Student: Which surface does the binder cover? The target is a bacterial BFN domain-containing protein: MNTSVIQVTVKGVMPTVNGCAVFLGNDDKVFVIYVDHSVGNAISMAINGVKKERPLTHDLISSMLIGLEAKISRIVINDKQESTFFARIFIEMSNEVDTKIIELDARPSDSIVLSLQNNVPIYVAEQVFTTTEDMSSILERVLKQQSDEQEGK

The starting design is an 89-residue helical minibinder: DEDEDDEDDLELERLLRRELYMAILELAIYYMDELRDLARNGEITEEERKRRVDIIENKFDQAMDGEDAEEIEEFKDALQERFDDLLDR

This is the structural model for those sequences.
């Protein structure tokens, strides 16, 4: 019930045949979320910061938050059921009297894009993190292959 | 058949290898996730899941070490067949 969280960062984003692997983790463990190509591309563009093609929807969401004088404070990947991960976006709205916290159910993929665009932390519920498979060895090999391709032909 | 043909062949080879690496990564993720589900459902033990994951990781490394697109494709096909065996209930 009580949810401890672990902060993670995006360790890699790798296209696959039918989608995109998004690697999330820390120094101890990396896990993977499989997302579709379009959102995987959006995550990649958010990481690089200067791609010409940008997701329209995520930009619109950010503009709406600015207009509402609200900001994203963090995202939490809070659950996994079978192969599906779930996330919550935490939004702070302040006025002269109070600060209100709004929790939104969201896809982890969209939440990650917004986290990167808004420079806010990504958290994972401890129970989710501990039950995922450690993909560190897979990621290391993929990153080595990418590096080799850039250096050699 | 001259140097231009060699350059075109090298570029095609790089593109094919990239496509194959993408496919191999997708297979590894798929099978590791399926093994996790089998263990979560009680169909295999956690010890057996870890053993099979180690096999997938070793086979993944072997496939990524392929010398050219044809060799990598042969590894991909062998890996897929082997991974299917690892999911056999």
């Amino acid at each position: 019930m009580n949810t401890s969280v672990i902060q993670v960062t995006v360790k890699g984003v790798m296209p696959t045949v039918n989608g995109c692997a998004v690697f999330l983790g820390n120094d101890d463990k990396v896990f993977v979320i499989y997302v579709d190509h379009s959102v995987g591309n959006a995550i990649s563009m958010a990481i690089n910061g200067v791609k010409k093609e940008r997701p329209l929807t995520h930009d619109l969401i950010s503009s709406m938050l600015i207009g509402l004088e609200a900001k994203i404070s963090r995202i939490v990947i809070n659950d996994k059921q079978e192969s599906t991960f779930f996330a919550r976006i935490f939004i702070e709205m302040s006025n002269e009297v109070d600060t209100k916290i709004i929790e939104l159910d969201a896809r982890p993929s969209d939440s990650i894009v917004l986290s990167l665009q808004n420079n806010v932390p990504i958290y994972v519920a401890e129970q989710v993190f501990t039950t995922t498979e450690d993909m560190s060895s897979i990621l290391e090999r993929v990153l080595k292959q990418q590096s080799d391709e850039q250096e050699g032909k | 058949d001259e140097d231009e043909d060699d350059e075109d062949d090298l570029e095609l080879e790089r593109l094919l290898r990239r496509e194959l690496y993408m496919a191999i990564l997708e297979l590894a993720i798929y099978y590791m996730d399926e093994l996790r589900d089998l263990a979560r459902n009680g169909e295999i033990t956690e010890e057996e899941r870890k053993r099979r994951v180690d096999i997938i990781e070793n086979k993944f490394d072997q496939a990524m070490d392929g010398e050219d697109a044809e060799e990598i494709e042969e590894f991909k096909d062998a890996l897929q067949e082997r991974f299917d065996d690892l999911l056999d209930r």

Tutor: Its first two helices cover the target's strand residues Met14, Val32 and Tyr34, the loops at Thr16 to Asn18 and Glu133 to Met135, and the helix bearing Ile138, Arg141 and Val142. All structures and binding effects here are computational predictions, not laboratory measurements.

Student: What does E26S + I29M do, in the binder's first helix?

Tutor: Computed binding goes down sharply, and the binder has no reliable placement. Its Glu26 originally hydrogen-bonds to the target's Val17 and Asn18 backbone and to the Asn18 and Tyr34 side chains, while Ile29 rests on target Val32. Serine may be too short to reach those partners, but either mutation could be responsible.

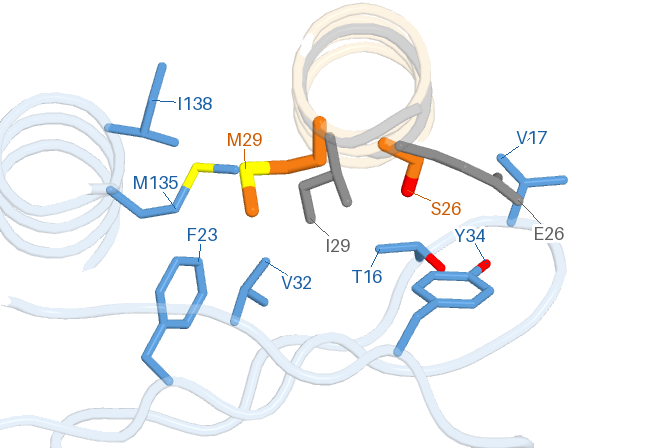
E26S + I29M overlaid on the earlier pose near target Thr16, Val17, Val32 and Tyr34, with old side chains gray, new ones orange and target residues blue. In every panel, a dashed line is a polar contact in that particular model; a bond that most other predictions lack is treated as absent in the text.

Student: And R17W, earlier in that helix?

Tutor: Computed binding goes far down, with no dependable pose. The binder's Arg17 has no lasting contact with the target, so the contacts don't explain this.

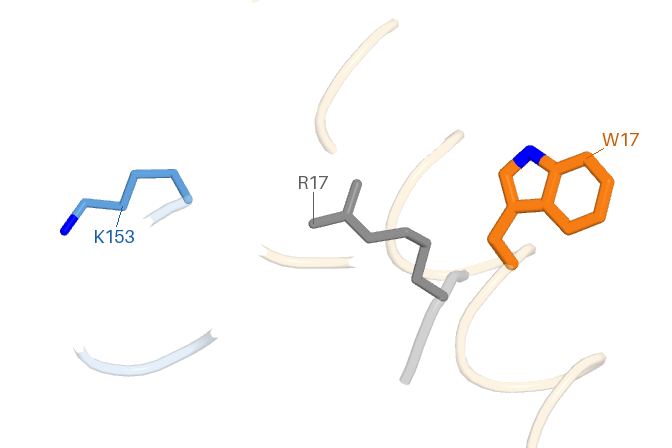
R17W overlaid on the earlier pose beside target Lys153.

Student: How about E26F?

Tutor: Computed binding drops steeply, and the placement becomes uncertain. This isolates binder position 26. Phenylalanine cannot accept the glutamate's hydrogen bonds from the target loop, and its bulk may also fit poorly.

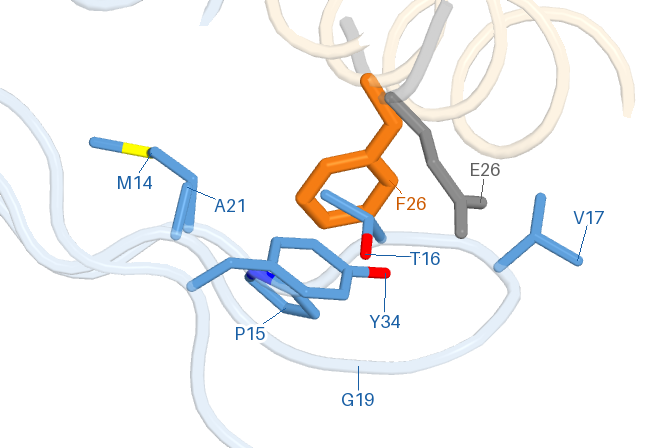
E26F overlaid on the earlier pose near target Thr16, Val17 and Tyr34.

Student: What about E26L + M32Q?

Tutor: Computed binding goes down heavily, again without a settled pose. Leucine lacks Glu26's carboxylate, and glutamine puts a polar group where the binder's Met32 lies against target Glu133, Met135 and Ile138. Both could hurt.

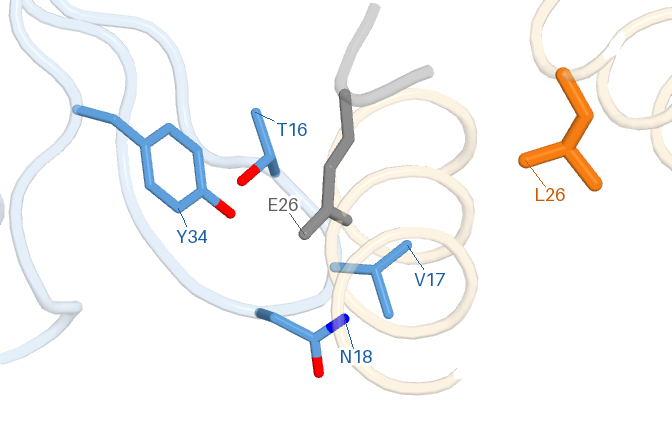
E26L overlaid on the earlier pose near target Thr16, Val17, Asn18 and Tyr34.

Student: And E26M + R40S?

Tutor: A large fall in computed binding, with no trustworthy placement. The binder's Arg40 only grazes target Thr131, so I suspect position 26: methionine has glutamate's reach but cannot replace its hydrogen bonds.

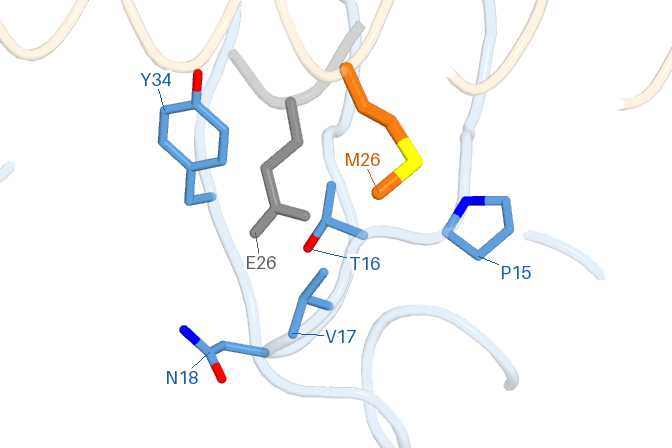
E26M near target Thr16, Val17, Asn18 and Tyr34.

Student: In the second helix, what does E57D + D65R give?

Tutor: Computed binding goes down. Binder Glu57 only skims the target, whereas Asp57 hydrogen-bonds to target Ser137 and forms a salt bridge with Arg141. However, Arg65 gives up Asp65's bridge to that arginine and finds no steady partner. The binder also loses Met64's backbone hydrogen bond to Arg141 and Leu25's contact with Thr16. The charge reversal plausibly outweighs the gains.

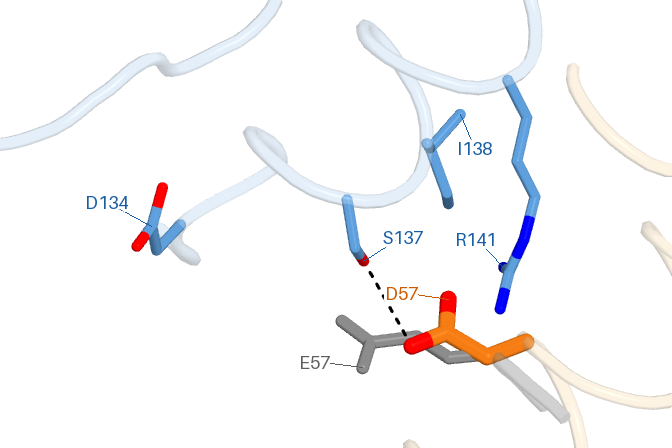
E57D near target Asp134, Ser137, Ile138 and Arg141.

Student: What about R82L, in the third helix?

Tutor: Computed binding goes up strongly, and this candidate becomes the current lead. Neither side chain makes steady contact with the target, and the binder's Asp33 even loses its salt bridge to target Lys80 and its hydrogen bond to Ser83. Leucine might steady the binder's own fold, but the contacts don't account for the gain.

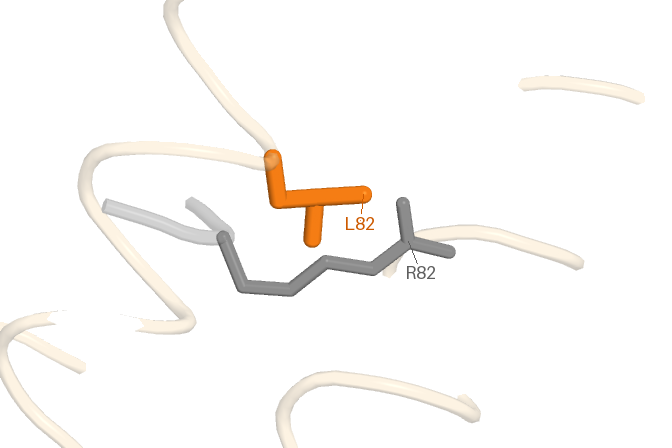
R82L with the old binder overlaid on the new pose and no target residue close enough to draw.

Student: With Leu82 in place, how does A23F + M32F fare?

Tutor: Computed binding goes a long way down. Binder Phe23 leans on target Val17, which alanine hardly reaches, and Phe32 keeps methionine's partners, Glu133, Met135 and Ile138. The binder's Glu26 also gains a hydrogen bond to Thr16, and Asp33 regains Lys80. These contacts don't explain the loss, though one or both rings may fit awkwardly.

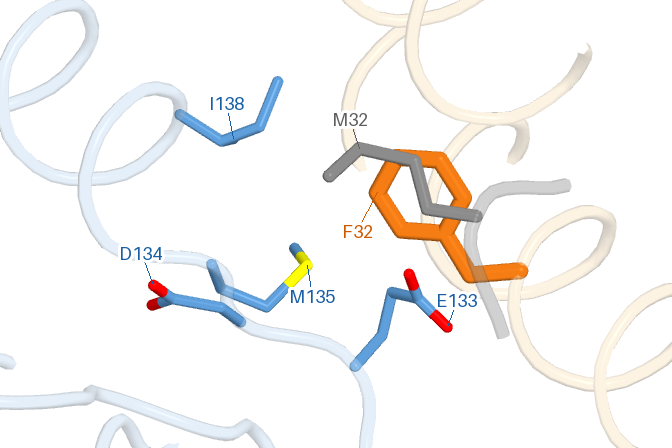
M32F near target Glu133, Asp134, Met135 and Ile138.

Student: And D33L?

Tutor: Computed binding holds about level, so the current lead stays. Binder Asp33 just brushes target Glu133 and Met135. Leucine settles against Met135, a reasonable nonpolar pairing that brings no evident benefit.

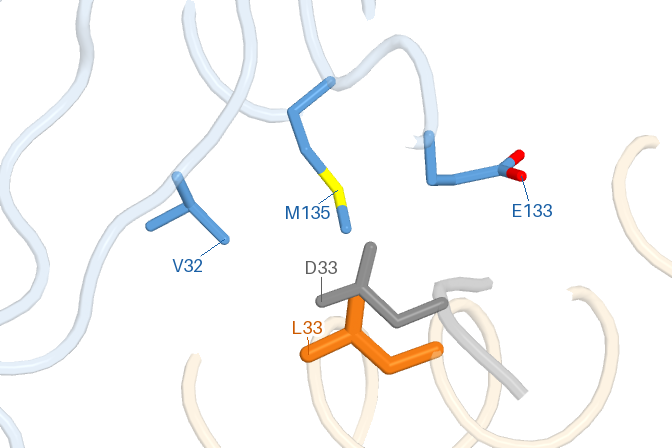
D33L near target Val32, Glu133 and Met135.

Student: What happens with I29F?

Tutor: Down goes computed binding, by a wide margin, and no clear pose emerges. In the current lead, Ile29 nestles against target Val32, Tyr34 and Met135. Phenylalanine is also nonpolar, so size or shape is the likely problem.

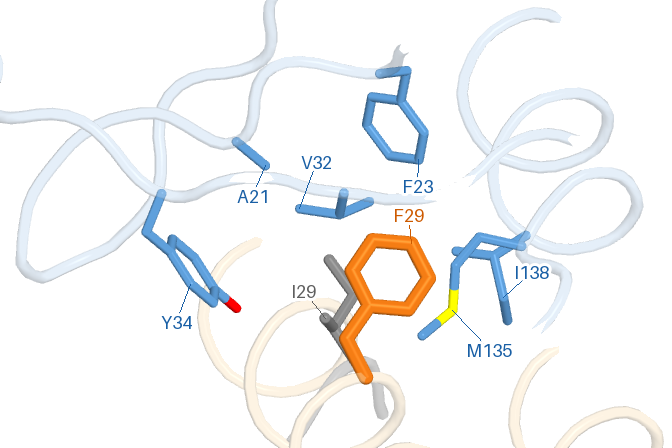
I29F overlaid on the earlier pose near target Phe23, Val32, Tyr34 and Met135.

Student: And V53F, in the second helix?

Tutor: Computed binding goes down. Binder Val53 scarcely meets target Glu133, while the ring reaches Met135. Meanwhile, binder Arg18 and Asp61 lose their salt bridges to target Glu149 and Arg141, and binder Arg36 comes close to the similarly charged Lys80. The extra bulk may shift the binder.

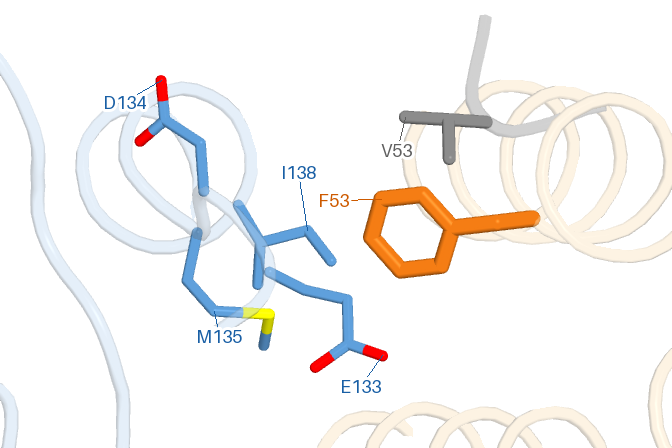
V53F near target Glu133, Asp134, Met135 and Ile138.

Student: How about R40N + V53S?

Tutor: Computed binding goes up, making this the current lead. Where Arg40 only grazes target Thr131, Asn40 sits against it and hydrogen-bonds to its backbone. Ser53, like valine, has little contact with target Glu133, and binder Arg18 loses its bridge to Glu149. The short amide seems to suit the exposed backbone, but neither mutation can take sole credit.

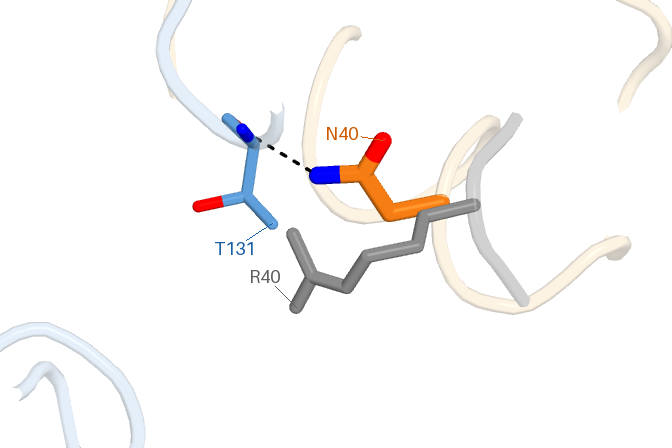
R40N beside target Thr131.

Student: From there, what does E26I + E57G do?

Tutor: Computed binding goes down markedly. Binder Ile26 still touches target Thr16 but lacks glutamate's hydrogen bonds to Val17 and Asn18. Gly57 loses light contact with target Ser137 and Ile138 and may loosen its helix. Packing rearranges too: binder Met22 and Leu25 leave Thr16 and Phe60 leaves Val142, despite new contacts with target Met14, Phe23 and Glu149. This fits the other replacements of Glu26, though glycine may contribute.

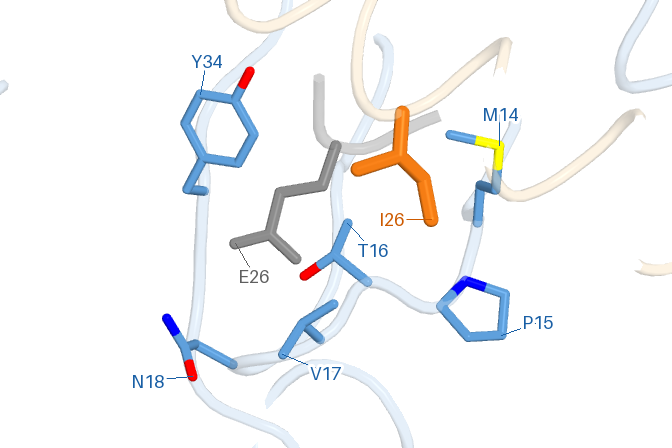
E26I near target Thr16, Val17, Asn18 and Tyr34.

Student: And R36K + E57A?

Tutor: Computed binding is essentially unchanged. Binder Lys36 lies along target Thr131, Thr132 and Glu133 as arginine does, but without the salt bridge to Glu133. Binder Ser53 gains a hydrogen bond to that glutamate, perhaps compensating. Ala57 skims target Ser137 and Ile138 much as Glu57 does.

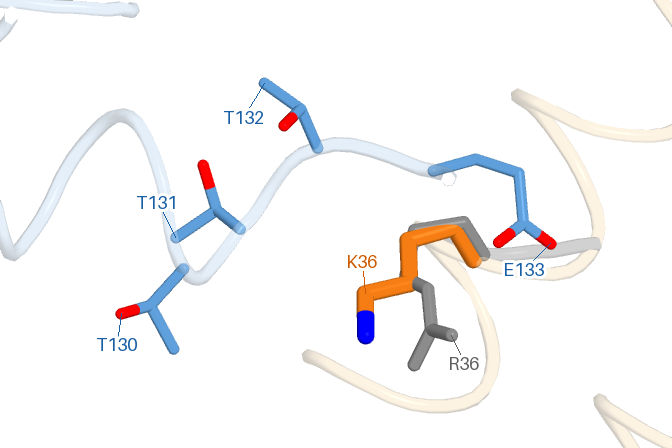
R36K, from R36K + E57A, near target Thr131, Thr132 and Glu133.

Student: What about R17K + R36K?

Tutor: Computed binding stays about the same, and the current lead stands. Binder Lys17 gives up arginine's faint contact with target Lys153. Lys36 again keeps its packing and loses the bridge, while Ser53 bonds to Glu133. That bridge appears dispensable.

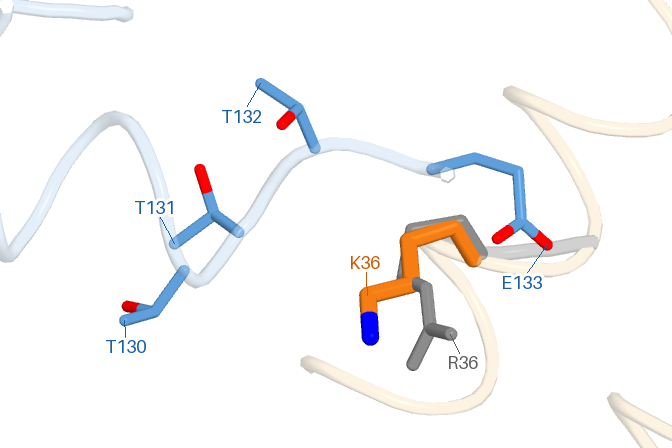
R36K, from R17K + R36K, near target Thr131, Thr132 and Glu133.

Student: And A28K + D33F?

Tutor: Computed binding goes far down, and the pose is unresolved. Binder Ala28 sits at the edge of target Ile138, where a long, charged lysine may not fit. Phe33 could crowd target Glu133 and Met135, which aspartate only brushes, although leucine is tolerated there. Their effects can't be separated.

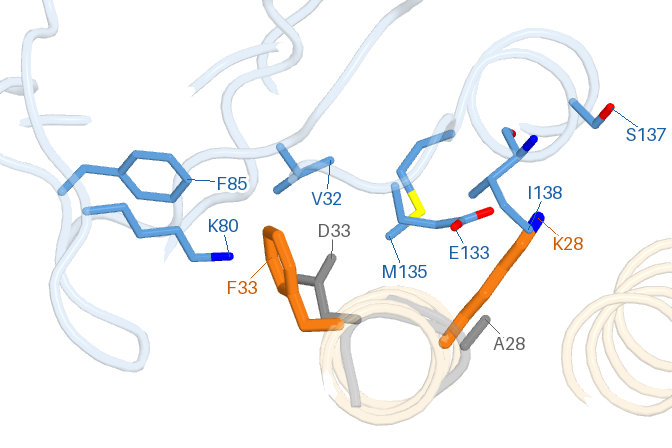
A28K + D33F overlaid on the earlier pose near target Val32, Glu133, Met135 and Ile138.

Student: Which design comes out best overall?

Tutor: The one carrying R40N + V53S + R82L, with computed binding far above the start and a confidently predicted interface: DEDEDDEDDLELERLLRRELYMAILELAIYYMDELRDLANNGEITEEERKRRSDIIENKFDQAMDGEDAEEIEEFKDALQELFDDLLDR

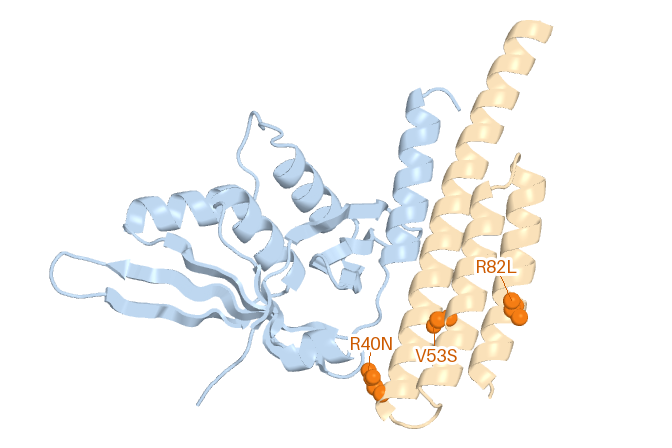
The final complex, with the target pale blue, the binder pale orange and side chains that differ from the start as orange spheres.

Student: So what does this target want from a binder?

Tutor: The predictions favor glutamate at binder position 26, hydrogen-bonded to the target's Val17 and Asn18 loop; every candidate replacing it fares much worse. Around it they favor nonpolar packing: Ile29 on target Val32 and Met135, and Met32 on Met135 and Ile138. Binder Tyr21, Met22, Leu25, Phe60 and Met64 extend that surface, though no mutation tests them.

At the rim, the favored design sets Asp61 and Asp65 against target Arg141, Asp37 against Lys80, and Arg36 and Arg49 against Glu133, with lysine acceptable at 36. It pairs Asn40, on target Thr131, with a small Ser53, and has Leu82 away from the interface.

The predictions argue against tryptophan at 17 and phenylalanine at 29 or 53. Less certainly, since they come in pairs, avoid rings at 23, 32 or 33, glutamine at 32, lysine at 28, glycine at 57 and arginine at 65. Added contacts alone are a poor guide to computed binding here.